Mutations in a nanobody designed against a SnoaL-like protein

The target was a bacterial SnoaL-like domain-containing protein.

Target sequence: MMANQEMETLIHKYVTAYNNFDIEGMIALVHPEVVFKNVTGSNVNVELIGIEELRKLATESKSLFSSRQQTIRDLTFNQDKVMLQIDYEAVLAVDFPNGMKTGDTLRLNGCSEFEFKDGKIFKITDYS

Starting nanobody, numbered sequentially along the chain: EVQLVESGGGLVQAGGSLRLSCVASGITSHMLIQAWYRQPPGNERDWVATIVVFIREFADSVKGRFTVSRDNAKNTLYLQMNSLEPEDTATYYCWDDRQDIWGQGTLVTVSS

Predicted starting complex, target first:
């Protein structure tokens, strides 16, 4: 069972790798059977299973933004789960269907839940 | 090269629900930005919803009633439409940014 400080350290490393477009840095921190979900209410918008699916999506999504930044505002621990409050800011590298253009700044607030297994990040659920 | 096929349209009474599907063939890892549009009879094509990895956005007219999701194993994008109104009557199209392609559309008719 991981201590809270160990879980927090992994999360900060993961977010730092994300912000730096460091795909292999992100992958090094996750369990081989990692599950990533993005959900809204009870709807699962995206679900990925396994390191290779995560690497593929993370690699491909680099082209969407010229810069991106997740900022952790708060962490809440519950056993082997950690809930994050996150501010997200990114500059678009492509046009979006909603009318936003390359160079526009996207700002979102949300939360993410991290679960751990075998000393690694095992599940990431982004709530949007 | 990706081809998009929409399905699930039909006739439904106001207040009802429908689930549209958009199946992509030609499997590509480049389907990162997808969208739903609709074209009401006699009008121009309007944006309805966007799905990107962790981002989903909706036109104001459908917020709270429509949701989107994606099944990567089936290369399928879904549009769940709830609390349908007659003003939602339109041909619905899916779109993919990487191929700049459209499906053929699926007709949704909402009767009062």
């Amino acid at each position: 069972m991981m201590a809270n400080q160990e879980m927090e350290t992994l999360i900060h490393k993961y977010v730092t790798a994300y912000n730096n477009f460091d795909i292999e840095g992100m992958i090094a921190l996750v369990h081989p059977e990692v599950v990533f979900k993005n959900v809204t209410g009870s709807n699962v918008n995206v679900e990925l299973i396994g390191i290779e699916e995560l690497r593929k999506l993370a690699t491909e999504s680099k082209s969407l933004f010229s810069s991106r930044q997740q900022t952790i505002r708060d962490l809440t621990f519950n056993q082997d789960k950690v809930m994050l409050q996150i501010d997200y800011e990114a500059v678009l590298a492509v046009d979006f269907p909603n009318g936003m253009k390359t160079g526009d700044t996207l700002r979102l607030n949300g939360c993410s839940e991290f679960e751990f297994k075998d000393g690694k990040i095992f599940k990431i659920t982004d709530y949007s | 090269e990706v081809q998009l096929v929409e399905s699930g349209g039909g006739l439904v009474q106001a207040g009802g629900s429908l689930r549209l599907s958009c199946v992509a063939s030609g499997i590509t890892s480049h389907m990162l930005i997808q969208a739903w549009y609709r074209q009401p009879p006699g009008n121009e094509r309007d944006w309805v919803a966007t799905i990107v990895v962790f981002i989903r956005e909706f036109a104001d007219s459908v917020k709270g009633r429509f949701t989107v999701s994606r099944d990567n194993a089936k290369n399928t994008l879904y549009l769940q439409m709830n609390s349908l109104e007659p003003e939602d009557t339109a041909t619905y199209y899916c779109w993919d940014d990487r191929q700049d392609i459209w499906g053929q559309g699926t007709l949704v008719t909402v009767s009062s």

All structures and binding outcomes described here were computed predictions rather than measurements.

The first variant combined Phe54→Leu + Arg98→Tyr. In the starting binder, Phe54 of CDR2 lay against target Asn38, while Arg98 of CDR3 only grazed target Glu60 and Ser63. The variant was predicted to engage the target about as tightly as the parent and was not retained. Leu54 touched target Phe36 and Asn38, and Tyr98 made no lasting contact. Elsewhere, binder Val53 reached target Ser61, while contacts with target Phe96 and Asn98 were lost. Barring offsetting effects, neither original side chain seemed essential.

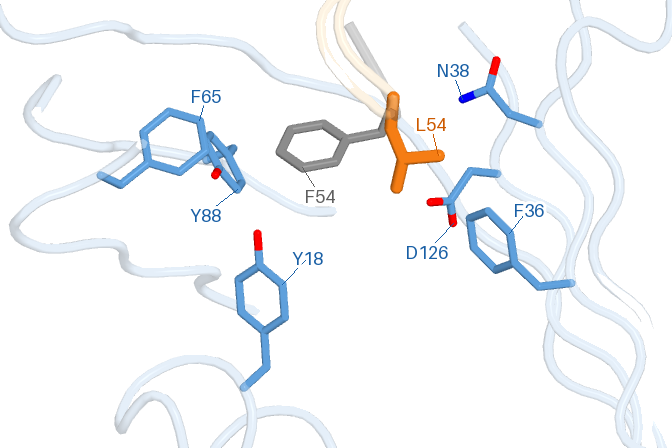
Phe54→Leu near target Phe36, Asn38 and Tyr88, with the old side chain in gray, the new one in orange and target residues in blue. In every panel, a dashed line is a polar contact in that particular model; some don't hold up in repeat predictions, and the text doesn't count them.

The next variant carried Ile33→Pro + Arg98→Gln. Ile33 of CDR1 had rested against target Leu64, Phe96 and Pro97, whereas Arg98 was peripheral. With these mutations installed, the binder was predicted to be inferior, and the parent was kept. The model could not place the variant on the target with confidence. Proline restricts the backbone and offers less hydrophobic reach than isoleucine, which made it the likelier cause, although the pair was not separated.

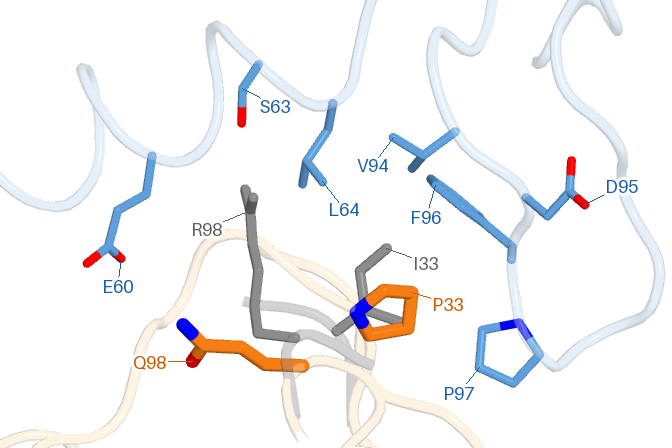
Ile33→Pro + Arg98→Gln, shown with target Glu60, Leu64, Phe96 and Pro97.

Arg98→Asn on its own replaced the long cationic side chain that brushed target Glu60 and Ser63. When it was introduced, predicted binding held steady, and the parent remained in place. The binder's new asparagine had no persistent target contact, suggesting that the arginine had contributed little despite the nearby acid.

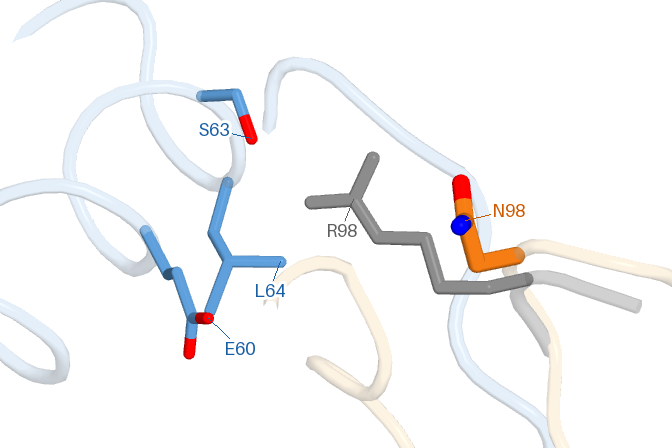
Arg98→Asn beside target Glu60, Ser63 and Leu64.

Ser29→Tyr altered a CDR1 residue that made only glancing contact with target Lys56 and Glu60. Modelling suggested essentially unchanged binding, so the mutation was not adopted. The tyrosine merely skimmed the same two residues, probably because this position lay at the rim of the interface. Binder His30 gained contact with target Leu57, and binder Arg98 formed a salt bridge with target Glu60, without evident benefit.

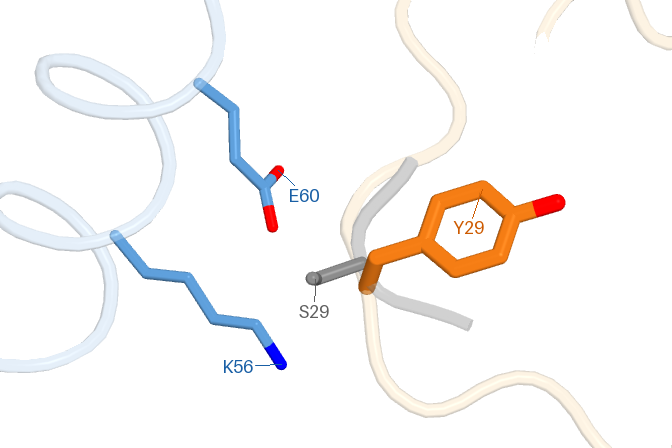
Ser29→Tyr near target Lys56 and Glu60.

Leu32→Ile changed the branching of a CDR1 side chain that lay against Glu60 and Leu64 on a target helix. In silico, the variant's affinity was on par with that of the parent, which was kept. Isoleucine touched the same two residues, as might be expected of an isomer with similar size and hydrophobicity.

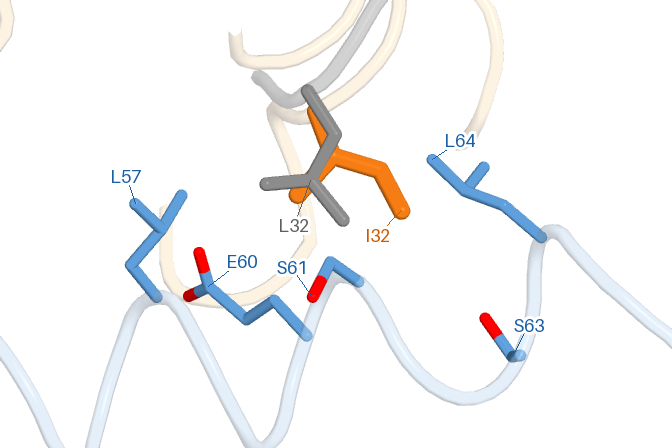
Leu32→Ile with target Leu57, Glu60 and Leu64.

In Ser29→Met + Ile51→Val, the serine had been at the fringe of target Lys56 and Glu60, and Ile51 of CDR2 had no stable target contact. The binder bearing both was predicted to engage the target about as tightly as the parent and was set aside. Neither new side chain settled on the target, which probably explained the lack of effect, although binder Met31 gained contact with target Leu57.

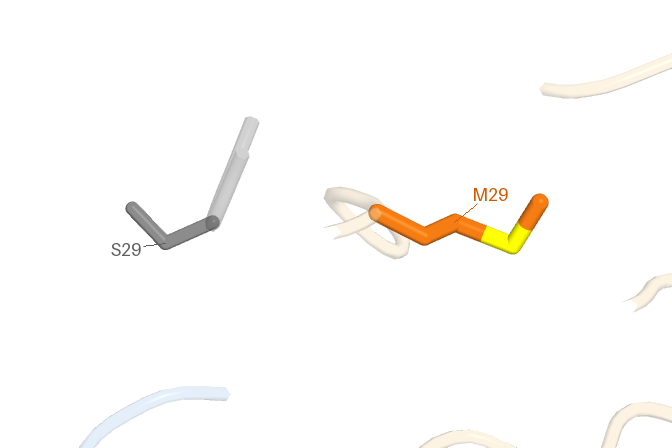
Ser29→Met, with the old binder superimposed on the new pose and no target residue near enough to be drawn.

Leu32→Ser + Ile33→Leu changed two adjacent CDR1 residues, the first in contact with target Glu60 and Leu64 and the second with target Leu64, Phe96 and Pro97. With both installed, the binder was predicted to be superior, and it became the parent. Ser32 made no steady contact, while Leu33 kept target Phe96 and Pro97. Binder His30 now reached target Leu48, and Met31 reached target Leu57 and Glu60, although binder Val52 lost target Phe96. CDR1 may have settled more favorably along the helix, but neither mutation could be credited individually.

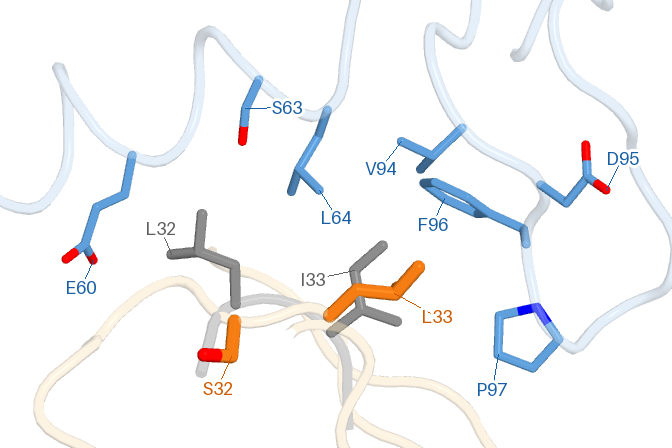
Leu32→Ser + Ile33→Leu with target Glu60, Leu64, Phe96 and Pro97.

Ala35→Leu enlarged a small CDR1 side chain that sat against target Pro97. When it was introduced, the prediction was for much looser binding, and the mutation was rejected. No reliable pose emerged. In the starting complex, binder Trp47, Thr50 and Trp95 had also surrounded this proline, so leucine probably filled space that the target loop needed.

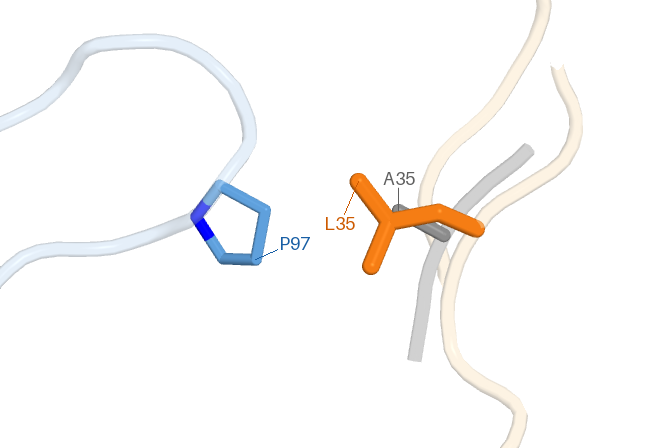
Ala35→Leu beside target Pro97.

Glu57→Phe replaced a CDR2 acid that touched and hydrogen-bonded to target Asn98. Modelling suggested much better binding, and this variant became the parent. Phe57 stayed in contact with target Asn98 and also reached target Phe96 and Leu106. Nearby, binder Val52 gained target Phe65 and Phe96, and binder Phe54 gained target Phe36. In CDR1, Ser29 lost a hydrogen bond to target Glu60, and Met31 lost its contacts with target Leu57 and Glu60. The ring probably covered a largely hydrophobic patch that a carboxylate had suited poorly, more than repaying the lost hydrogen bonds.

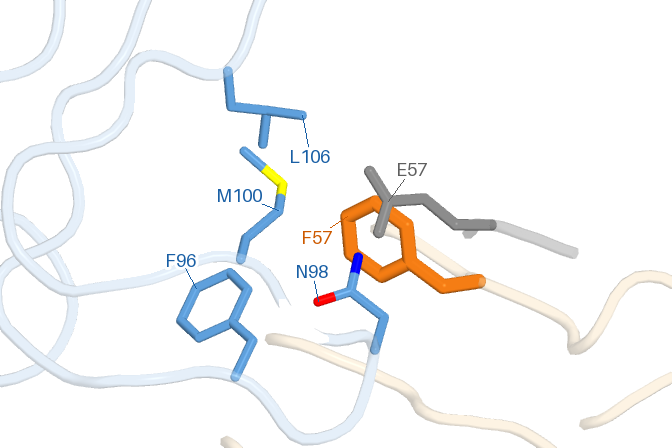
Glu57→Phe among target Phe96, Asn98, Met100 and Leu106.

His30→Phe + Leu33→Arg returned to CDR1. In the current parent, His30 hydrogen-bonded to the backbone of target Glu53 and lay against that residue, Lys56, Leu57 and Glu60, while Leu33 touched target Leu64. In silico, affinity declined sharply, and the parent was kept. Phe30 had no sustained contact. Arg33 touched target Leu64 and Val94 and hydrogen-bonded to the backbone of target Asp95, while binder Val52 lost target Phe65. Either the loss of the histidine's interactions or a charge placed among nonpolar residues could have been responsible.

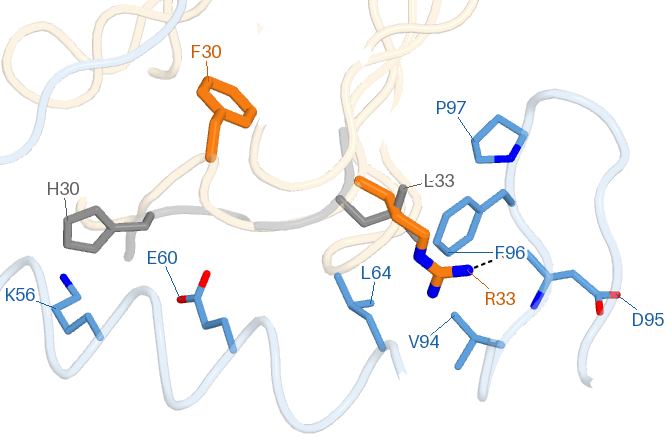
His30→Phe + Leu33→Arg with target Lys56, Glu60, Leu64, Val94 and Asp95.

Ser29→Gln + Ser32→Glu lengthened two CDR1 side chains. Ser29 had no regular contact in this parent, and Ser32 now hydrogen-bonded to target Glu60. The variant was predicted to engage the target about as tightly as the parent and was not carried forward. Gln29 lay against target Glu60, Glu32 against target Leu57 and Glu60, and binder Leu33 regained target Phe96. That an acid was tolerated next to Glu60 suggested an edge exposed enough for solvent to screen the charges.

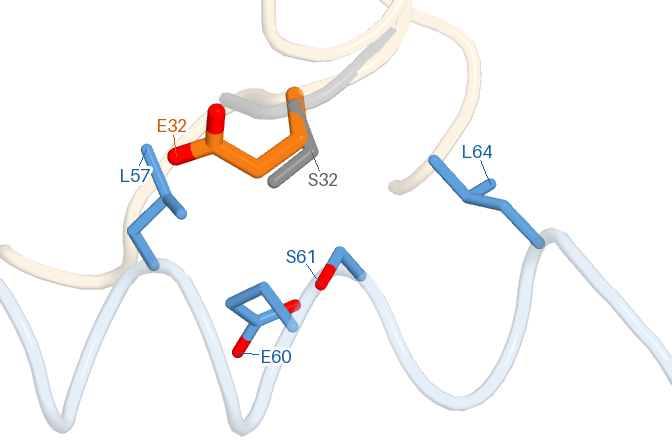
Ser32→Glu near target Leu57, Glu60, Ser61 and Leu64.

His30→Asn + Val53→Arg replaced the histidine that spanned the target helix from Glu53 to Glu60, together with a CDR2 valine that touched target Leu57. With these installed, the binder was predicted to be far inferior and was discarded. Asn30 made only a backbone hydrogen bond to target Glu60. Arg53 touched target Leu57 and Ser61 and hydrogen-bonded to target Tyr18 and Ser61, but came close to the like charge of target Arg68. Binder Ser32 and Leu33 gained contacts with target Leu64, Phe96 and Pro97. Charge repulsion was a plausible cause, but so was removal of His30, which this variant shared with the earlier His30→Phe pair.

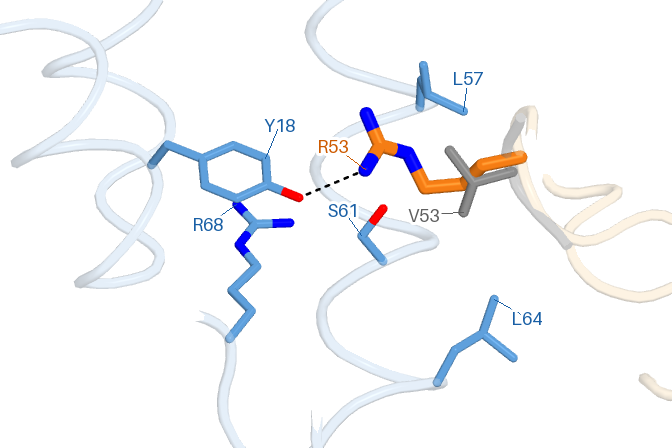
Val53→Arg with target Tyr18, Leu57, Ser61 and Arg68.

Ser29→Lys put a positive charge at a CDR1 position with no stable target contact. When it was introduced, predicted binding remained steady, and the parent stood. Lysine only grazed target Glu60, while binder Leu33 picked up target Phe96 and Pro97. Like tyrosine, methionine and glutamine before it, lysine was probably too peripheral here to matter.

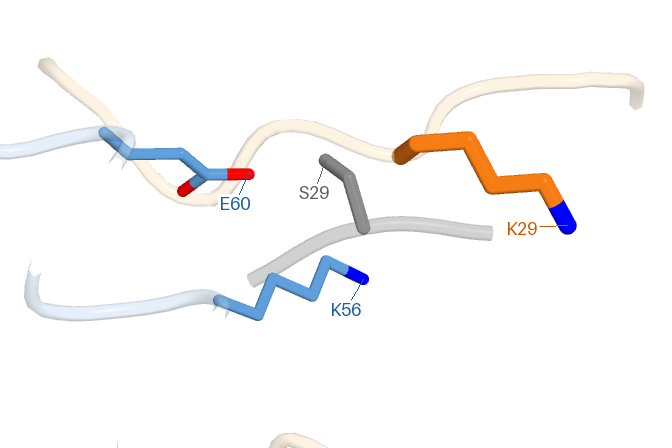
Ser29→Lys near target Lys56 and Glu60.

Ile55→Tyr altered a CDR2 residue seated against Tyr88, Leu106 and Leu108 on the target's strands. Modelling suggested poorer binding, and isoleucine was retained. Tyrosine touched the same three residues, while binder Ser29 hydrogen-bonded to target Glu60 and Leu33 reached target Pro97. The contacts alone did not explain the decline, though a rigid ring with a polar tip may have fitted this site less well than a compact aliphatic group.

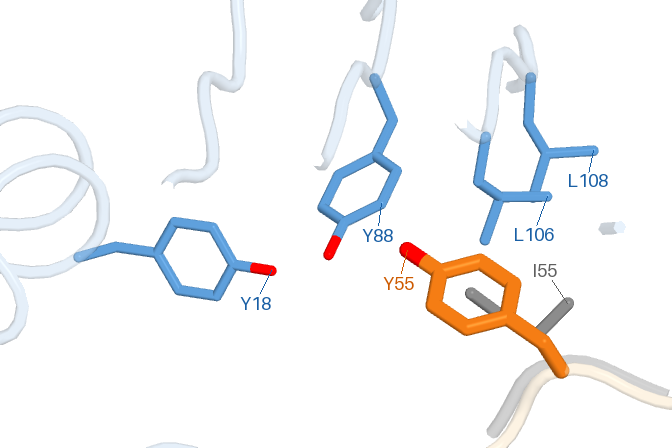
Ile55→Tyr against target Tyr88, Leu106 and Leu108.

Phe54→Thr shortened a CDR2 side chain that by now touched target Phe36, Asn38, Val46, Leu48 and Leu57. In silico, affinity improved, and the variant became the parent. Threonine kept the first three contacts and gave up both leucines, so the gain did not come from touching more residues. A small, partly polar, β-branched side chain may have suited the strand surface around target Asn38. Leucine, still bulky and wholly nonpolar, had brought no gain, although it was tested alongside another mutation in an earlier parent.

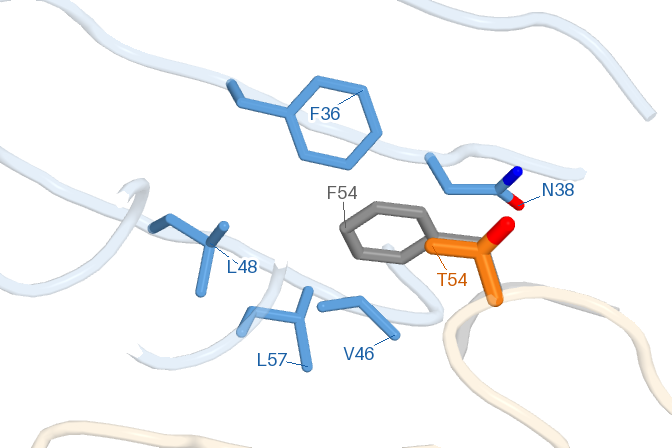
Phe54→Thr with target Phe36, Asn38, Val46, Leu48 and Leu57.

Val52→Leu added one carbon to a CDR2 residue in contact with target Phe65 and Phe96. The binder bearing it was predicted to engage the target far less tightly than the parent and was rejected. Leucine kept both contacts and added target Leu64, so no lost contact accounted for the result. It may have crowded a closely fitted site, or the loop may have depended on valine's β-branching.

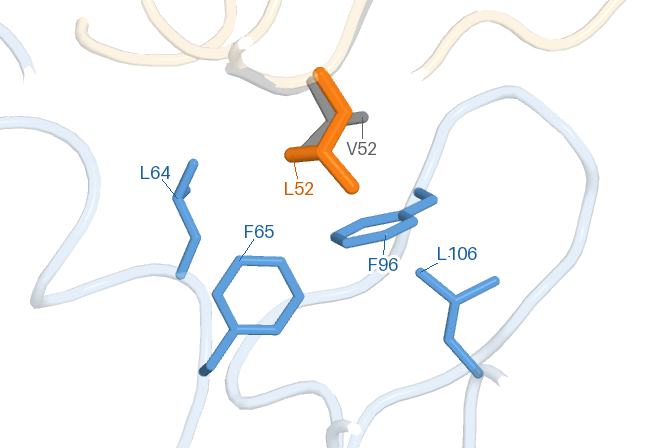
Val52→Leu among target Leu64, Phe65, Phe96 and Leu106.

The best design overall carried Leu32→Ser + Ile33→Leu + Phe54→Thr + Glu57→Phe. It had a confidently modelled interface and was predicted to bind far better than the starting nanobody.

Final sequence: EVQLVESGGGLVQAGGSLRLSCVASGITSHMSLQAWYRQPPGNERDWVATIVVTIRFFADSVKGRFTVSRDNAKNTLYLQMNSLEPEDTATYYCWDDRQDIWGQGTLVTVSS

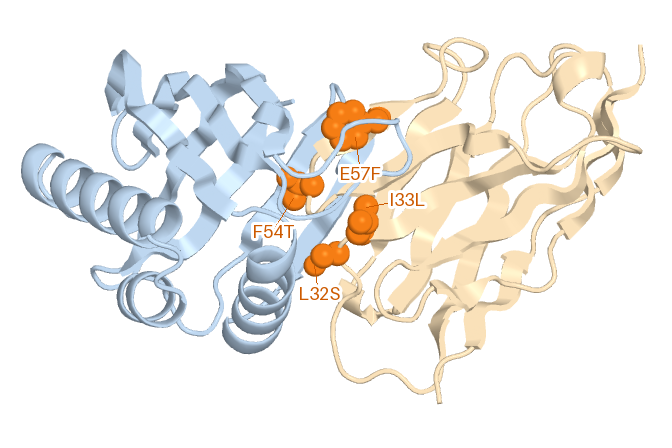
The final complex, with the target in pale blue, the binder in pale orange and side chains that differ from the start as orange spheres.

Taken together, the predictions favored an interface centered on CDR2, with side chains that were mostly nonpolar and closely matched in size. The largest gain came from an aromatic ring at binder position 57, which ended against target Phe96, Asn98, Met100 and Leu106. Valine was preferred at 52 against target Phe65 and Phe96, threonine at 54 against target Phe36, Asn38 and Val46, and isoleucine at 55 against target Tyr88, Leu106 and Leu108. Target Pro97 called for a small residue at binder position 35, flanked by Trp47, Thr50 and Trp95. Binder Arg56 hydrogen-bonded to target Thr40 and Ser128, and framework Arg70 made a backbone hydrogen bond with target Asn45, but neither was varied.

Along the target helix, the predictions favored binder Ser32 and Leu33 as a pair and supported keeping His30 and Val53, although these two were changed only in double mutants. Binder positions 29 and 98 offered little to gain. The changes to avoid were extra bulk at 35, 52 and 55 and, less certainly, proline or arginine at 33 and a positive charge at 53 near target Arg68. Additional contacts or hydrogen bonds did not by themselves signal better predicted binding.